Mutating a minibinder against a DUF779 domain-containing protein

The target is a DUF779 domain-containing protein.

Target sequence: MDPRPLTPRERAVLDALLDSTDGTLRSQAAGVRVVGTCGCGCPSIDFEPGYGLGMTVRADAVVRGTPAGLFLYSVKDQRRGEVLGGIEWDSVEDTDPPEFPSPDLLDIPPRR

Starting binder sequence: MAAEVLERLLKEMGGKENMIVLDAENFRKVFKEFRKLGYTIDEFVDALDELEDKYEQIQEGDTVIFILKN

Modelled complex:
């Protein structure tokens, strides 16, 4: 797909997830664009080509009152080192929402 | 055990004779199926690490390739 800007909801969720991190990747947040989606209808977004090996979970969240969640991950780029990789919708339910929930509905525990 | 389950899902999705070839969409599908079976994200990462004993793991762009070691 052609790169696009994040929607306001996607940006709000990214910012909320980054606030729970140690901040080492925060400087990248302004420059990310959506370069891929899952193609299955879930709201997951990729900031780098490919959903691949070398994923590190940087933050995870649970949608309050549900078993659904989402997580922010990084990937390793050979040249750039660790870069923001995407936000993955992580639910075992049969249906997916068309967009991420409001950050107000997310429980984001501290980093382990 | 978790690594054996992951290996089975990988083979079902993209298995060839001595290798497994998955594009990003199919690799993500394997991740989602693994999660639906009740395994955690950490268990997915650990299972991939375990599979390095059996497969060379290569990422070329958006394609992930697992090649059986000699």
């Amino acid at each position: 797909m052609d790169p696009r800007p994040l929607t306001p909801r996607e940006r709000a969720v990214l910012d909320a997830l980054l606030d729970s991190t140690d901040g080492t990747l925060r400087s990248q947040a302004a420059g990310v664009r959506v370069v891929g989606t899952c193609g299955c209808g879930c709201p997951s977004i990729d900031f780098e080509p490919g959903y691949g090996l070398g994923m590190t979970v940087r933050a995870d969240a649970v949608v309050r009152g549900t078993p659904a969640g989402l997580f922010l991950y990084s990937v390793k780029d050979q040249r750039r080192g660790e870069v923001l990789g995407g936000i993955e919708w992580d639910s075992v339910e049969d249906t997916d929402p068309p967009e991420f929930p409001s950050p107000d509905l997310l429980d984001i525990p501290p980093r382990r | 055990m978790a690594a054996e389950v992951l290996e089975r899902l990988l083979k079902e999705m993209g298995g060839k004779e001595n290798m497994i070839v998955l594009d990003a969409e199919n690799f993500r599908k394997v991740f989602k199926e693994f999660r639906k079976l009740g395994y955690t994200i950490d268990e997915f990462v650990d299972a991939l690490d375990e599979l390095e004993d059996k497969y060379e793991q290569i990422q070329e762009g958006d394609t992930v390739i697992f090649i059986l070691k000699n």

Every structure and binding outcome described here is a computational prediction, not a measurement.

Problem 1. In which direction, if any, does the binder mutation F31R move binding to the target?

Solution. Predicted binding improves greatly. In the binder's second helix, F31 rested against target Y51 and F71. Arginine keeps the F71 contact, hydrogen-bonds to target Y51 and the W89 backbone, and forms salt bridges with target E88 and D90. Its long stem and positive tip appear to suit this aromatic and acidic site. This variant becomes the baseline, the best design so far, on which new mutations are made.

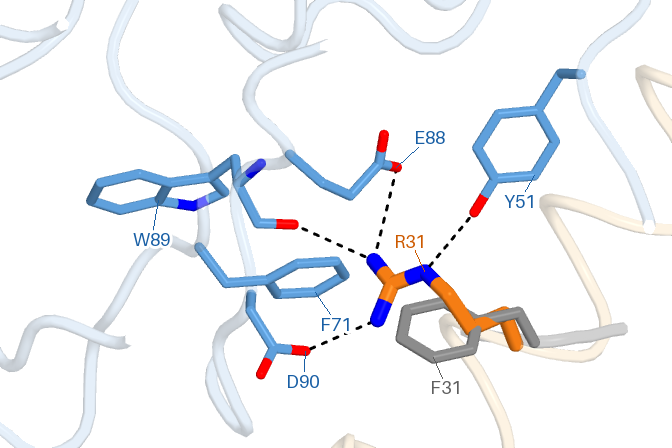
F31R beside target Y51, F71, E88, W89 and D90, with the old side chain gray, the new one orange and target residues blue. Throughout, dashed lines are the polar contacts of just the one model drawn; the discussion ignores those that don't recur across predictions.

Problem 2. Would passing over R28K mean missing a better binder?

Solution. No, predicted binding declines sharply, and the baseline stays. Binder R28, in helix 2, paired with target D46 and E88. Lysine keeps the E88 salt bridge but loses D46, along with packing against target C38. Arginine's broader charged group probably spans the acids better.

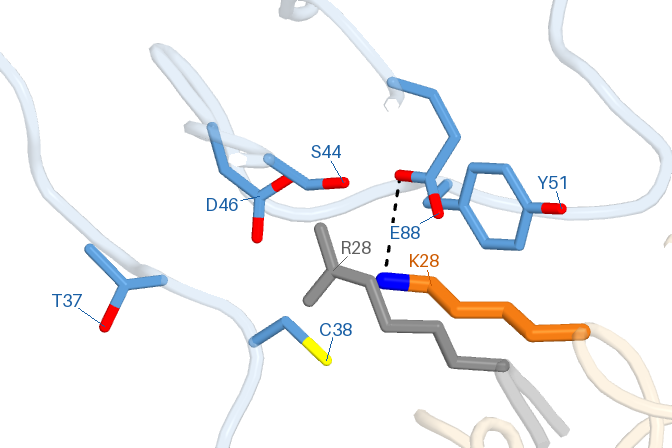
R28K with target C38, D46, Y51 and E88.

Problem 3. Could K11L with V64N give the binder a tighter hold?

Solution. Yes, the modelled hold is tighter, and both mutations join the baseline. In binder strand 3, N64 preserves valine's packing against target L53 while adding contact with target G52 and a hydrogen bond to the L53 backbone. Binder L48 and Q57 also settle against L53, and binder Q59 bonds to the target's G54 backbone. Position 11, in helix 1, makes no lasting contact either way. The new amide is a plausible cause, but neither mutation is tested alone.

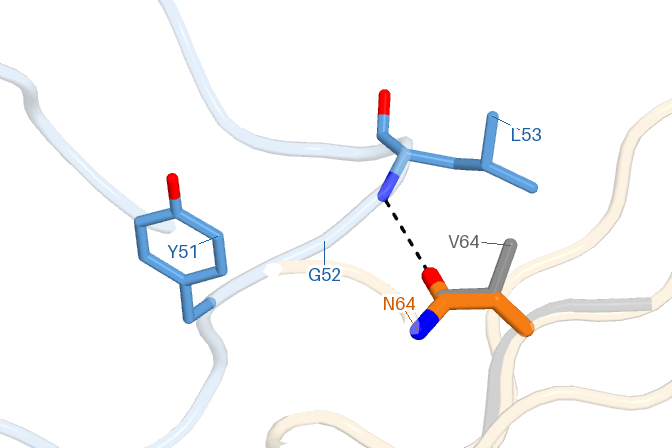
V64N with target Y51, G52 and L53, the old binder overlaid on the new pose.

Problem 4. Indicate whether M1N raises, lowers or preserves binding.

Solution. It lowers predicted binding substantially, so the baseline stands. Neither residue at the binder's first position, in a loop, touches the target steadily. Yet the binder shifts, its F27 leaving target G52 and L53 and its R28 leaving target Y51. The contacts do not explain why this mutation moves it.

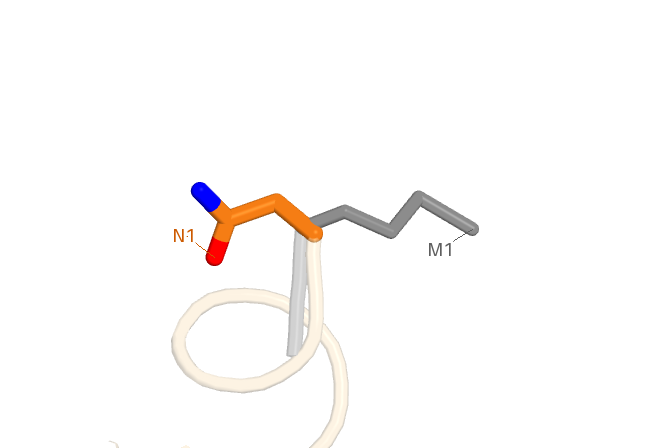
M1N, with the old binder overlaid on the new pose and no target residue near enough to draw.

Problem 5. Imagine a binder that differs from the baseline only by R31H. How would its affinity compare?

Solution. Its computed affinity is much lower, so arginine stays. Histidine still hydrogen-bonds to target Y51 and lies against F71, but the salt bridges to target E88 and D90 and the bond to the W89 backbone disappear. Shorter and mostly uncharged, it seems to satisfy only the aromatic part of the site.

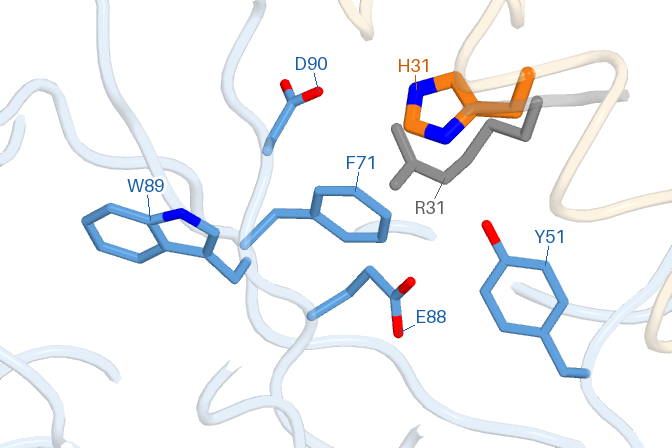
R31H with target Y51, F71, E88, W89 and D90.

Problem 6. For the R31P variant, indicate the direction of any change in binding.

Solution. Predicted binding deteriorates severely, and the mutation is set aside. Proline only grazes target Y51 and D90, arginine's polar network is gone, and the binder changes position. Lacking a backbone amide hydrogen, proline may also disturb helix 2.

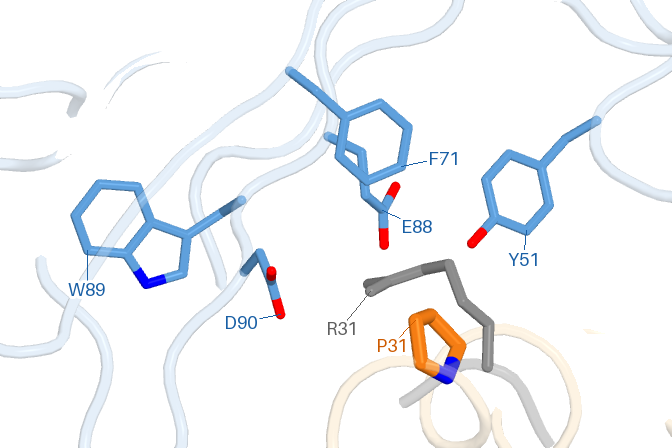
R31P with target Y51, F71, E88, W89 and D90.

Problem 7. If we skip the pair F27H and I65L, do we miss a better binder?

Solution. No, binding is expected to be far weaker, and neither is kept. Binder F27, in helix 2, covered target Y51, G52 and L53, whereas histidine meets only Y51. In strand 3, I65 brushed target L53, and leucine has no stable contact. Binder L48 also loses L53. Reduced nonpolar cover of this target loop is a likely cause, though the mutations are not separated.

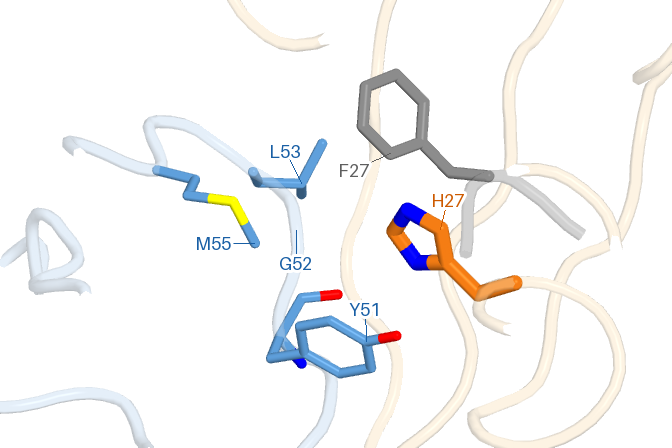
F27H with target Y51, G52, L53 and M55.

Problem 8. Could M1N, N26D and I65W together tighten the binder's hold?

Solution. Yes, a tighter hold is predicted, and all three enter the baseline. The contacts offer no explanation. Binder position 1 and position 26, in helix 2, make no steady contact before or after, and W65 skims target L53 much as isoleucine did. M1N fared badly alone, so its effect may depend on the accompanying mutations.

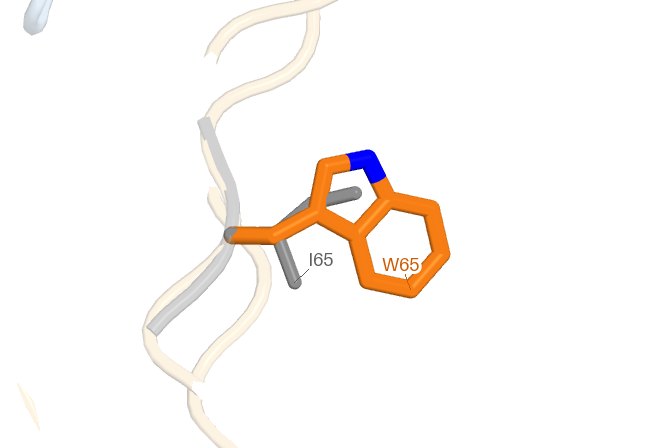
I65W, with no target residue near enough to draw.

Problem 9. Does combining R31K, K36N and D62Y raise, lower or preserve binding?

Solution. It lowers computed binding greatly, leaving the baseline unchanged. Binder K31 retains the salt bridges to target E88 and D90 but lacks arginine's hydrogen bonds to Y51 and W89. Further along helix 2, N36 gives up lysine's salt bridge to target D94 and bond to the E93 backbone. In a binder loop, Y62 trades a bond to the target's G50 backbone for packing against P49. Any of these polar losses could contribute.

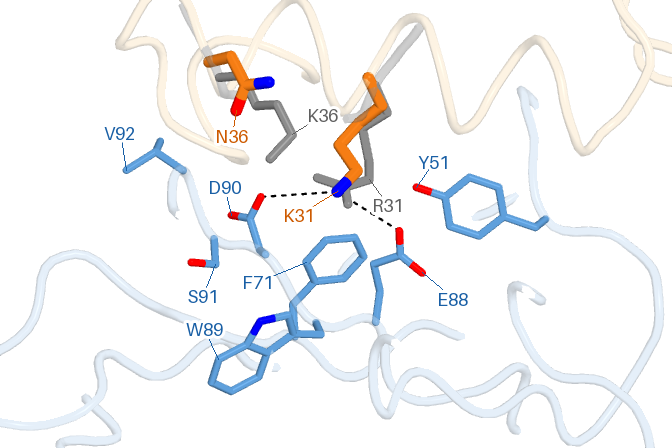
R31K and K36N with target Y51, E88, W89, D90 and V92.

Problem 10. Picture the baseline with A24L, R31L and R35K, all in helix 2. How would its affinity compare?

Solution. Predicted affinity is far lower, and none is adopted. In the baseline, binder A24 touches target Y51, R31 pairs with target E88 and D90, and R35 also pairs with D90. The variant cannot be placed reliably on the target, so its contacts are unknown. Leucine cannot supply R31's salt bridges, which may be part of the reason.

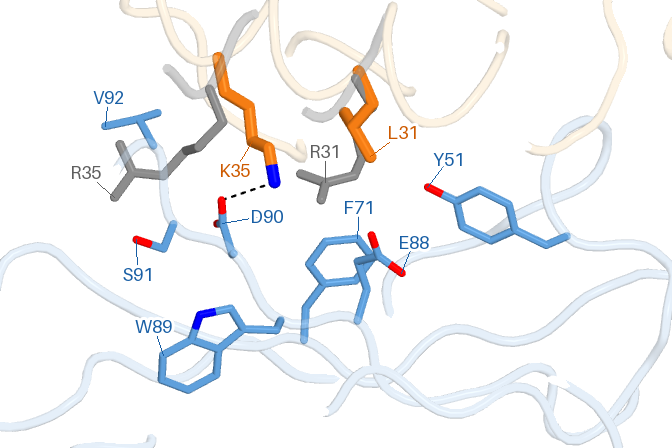
R31L and R35K with target Y51, F71, E88, D90 and S91.

Problem 11. Which way, if at all, does binding move with K32E, I41L and F66I?

Solution. Modelled binding falls steeply, so the baseline remains. Binder K32, in helix 2, lightly touched target E88 and nearby cysteines, while glutamate finds no steady partner. In helix 3, L41 keeps target D60 and F71 but loses V57. Position 66, in strand 3, still meets target L53. The binder shifts, and its R31 loses contacts with target Y51, F71 and E88. Charge repulsion or altered packing might be responsible.

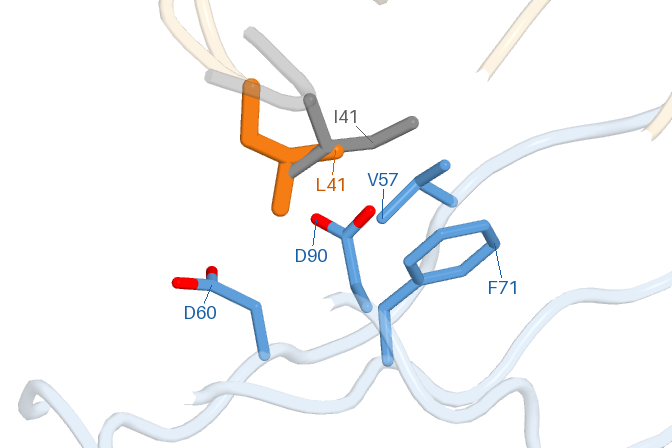
I41L with target V57, D60, F71 and D90.

Problem 12. On the present baseline, would leaving out R28K mean overlooking a better binder?

Solution. No, predicted binding declines, and R28 stays. Lysine again keeps the salt bridge to target E88 and loses the one to D46, now turning toward target C40, C42 and S44. The binder moves, and its R31 loses target Y51 and F71. Both steps with this mutation suggest that positive charge alone is insufficient here.

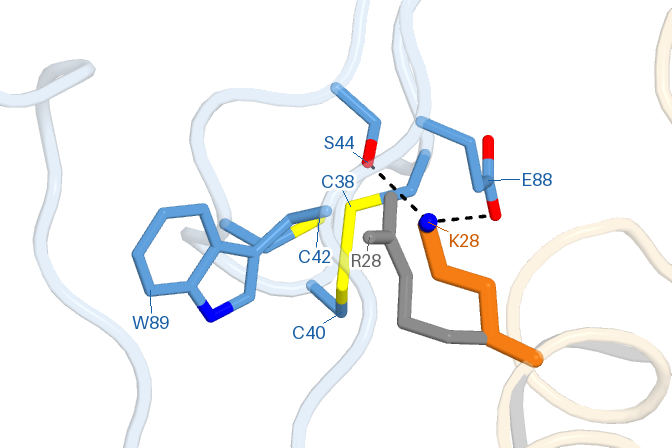
R28K with target C40, C42, S44 and E88, the old binder overlaid on the new pose.

Problem 13. Might K32W with R35T give a firmer grip on the target?

Solution. No, the predicted grip is looser, and neither carries forward. Binder W32 swaps lysine's glancing contacts for a faint one with target S91. T35 hydrogen-bonds to target D90 but lacks arginine's salt bridge there and its bond to the target's P67 backbone. Binder K36 also loses target V92 and D94. A short, neutral residue may anchor this end of helix 2 less well, though tryptophan could share responsibility.

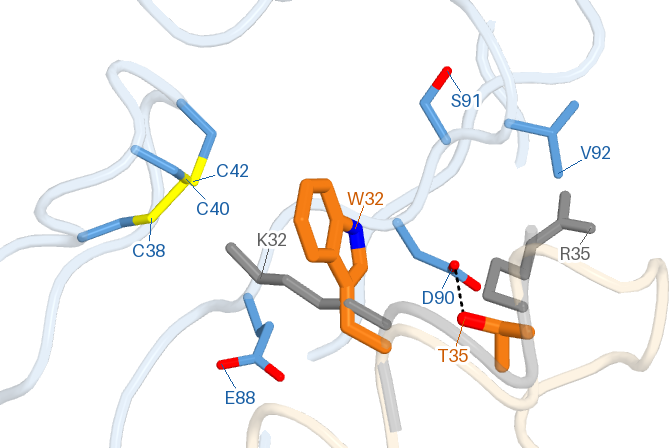
R35T and K32W with target C40, E88, D90, S91 and V92.

Problem 14. Indicate whether R31E with K36R raises, lowers or preserves binding.

Solution. The pair lowers predicted binding and is not kept. Binder E31 replaces arginine's network with a negative charge near target D90. Binder R36 still touches target V92 but loses lysine's links to E93 and D94. Meanwhile, binder K32 picks up target E88 and the W89 backbone, which may explain why the setback is smaller than in other steps that replace R31.

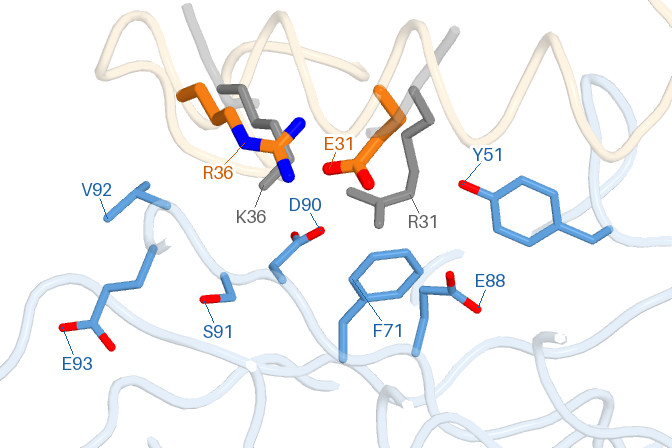
R31E and K36R with target E88, D90, V92 and E93.

Problem 15. Suppose the baseline acquires R35Y, D42K and L48A. How would its affinity compare?

Solution. Expected affinity is much lower, and the baseline holds. No dependable bound arrangement emerges, so only the old contacts offer clues. Binder R35 paired with target D90, while in helix 3, D42 paired with target R111, despite lying near the acidic target D60, and L48 leaned on target L53. Removing a charge, reversing another and shortening a nonpolar side chain could each matter.

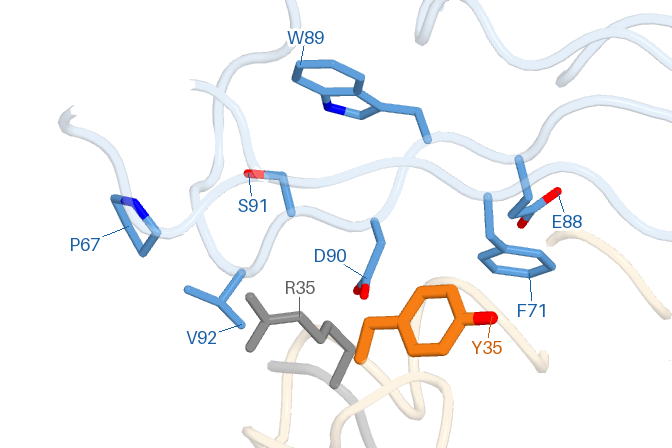
R35Y with target P67, D90, S91 and V92.

Problem 16. For the L48I variant, give the direction of any change in binding.

Solution. Predicted binding stays about the same, and the baseline keeps leucine. Either side chain rests against target L53, suggesting that this contact tolerates different branching in a nonpolar residue of equal size.

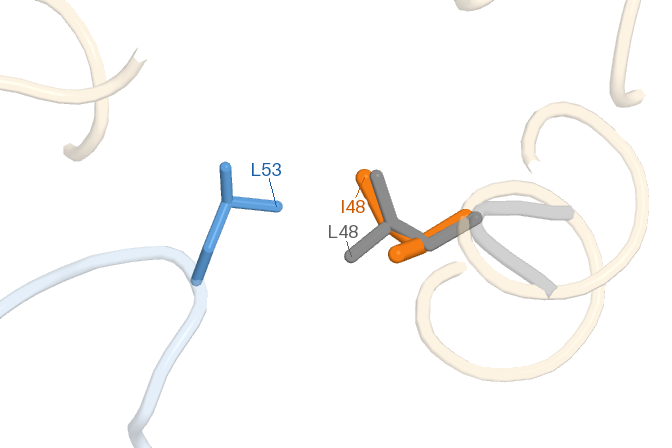
L48I with target L53.

Problem 17. Would passing over L48I with Q59Y cost us a better binder?

Solution. No, computed binding drops sharply, and the pair is set aside. Binder I48 touches target L53 and now M55. In strand 2, binder Q59 hydrogen-bonded to the target backbone at G50, L53 and G54, but tyrosine merely lies against G50. Since L48I alone changes little, losing glutamine's bonds is the likelier cause.

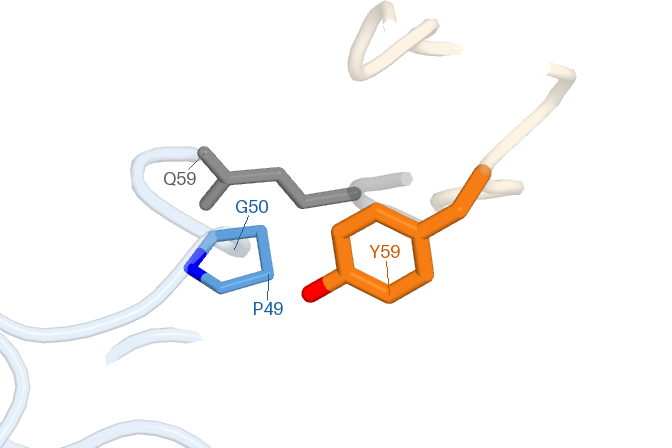
Q59Y with target P49 and G50, the old binder overlaid on the new pose.

Problem 18. Could Q59S give the binder a tighter hold?

Solution. No, the modelled hold is far looser, so glutamine stays. Serine makes no lasting contact, forfeiting the backbone bonds and the packing against target G52. Together with the tyrosine result, this suggests that the site needs both glutamine's reach and its amide, which can donate and accept hydrogen bonds.

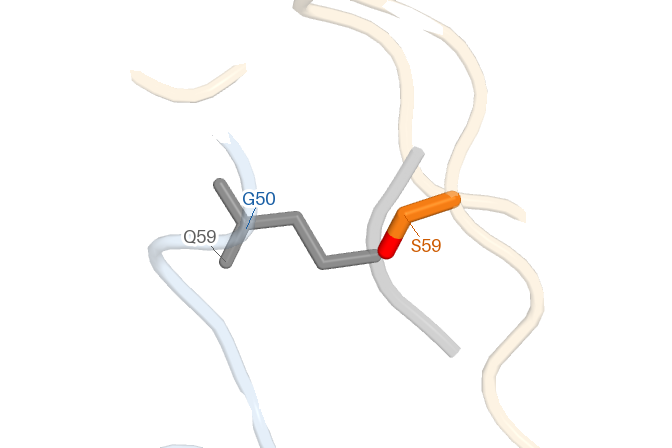
Q59S with target G50.

The best design overall comes from step 8 and carries M1N, K11L, N26D, F31R, V64N and I65W. It is predicted to bind far better than the starting binder, with a confidently modelled interface.

Final binder sequence: NAAEVLERLLLEMGGKENMIVLDAEDFRKVRKEFRKLGYTIDEFVDALDELEDKYEQIQEGDTNWFILKN

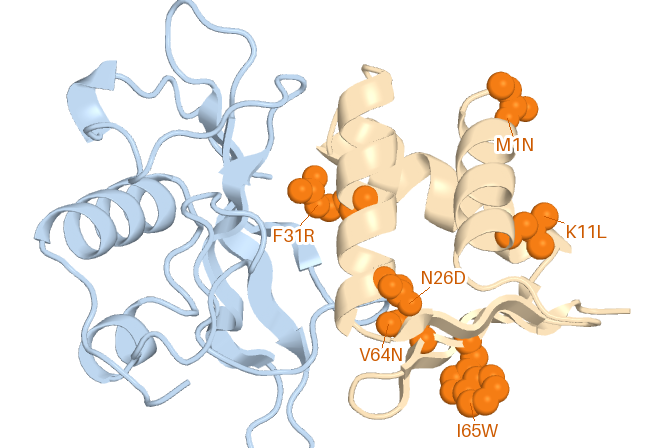
The final complex, with the target pale blue, the binder pale orange and side chains that differ from the start as orange spheres.

Against this target's acidic residues, the predictions favor long, positive side chains on binder helix 2. The clearest cases are arginine at 31, joining target E88 and D90 to Y51, F71 and the W89 backbone, and arginine at 28, spanning target D46 and E88. Binder R35 and K36 extend the pattern to target D90 and D94, though their support comes only from combined mutations.

Along the target loop from G50 to G54, the predictions favor amides that bond to the backbone: glutamine at binder position 59 and, less certainly, asparagine at 64. They also favor nonpolar cover for target L53, supplied by binder F27 and by leucine or isoleucine at 48. They argue against replacing binder R31, treating lysine as equivalent to arginine at 28, or exchanging Q59 for a side chain that cannot reproduce its bonds to the target backbone.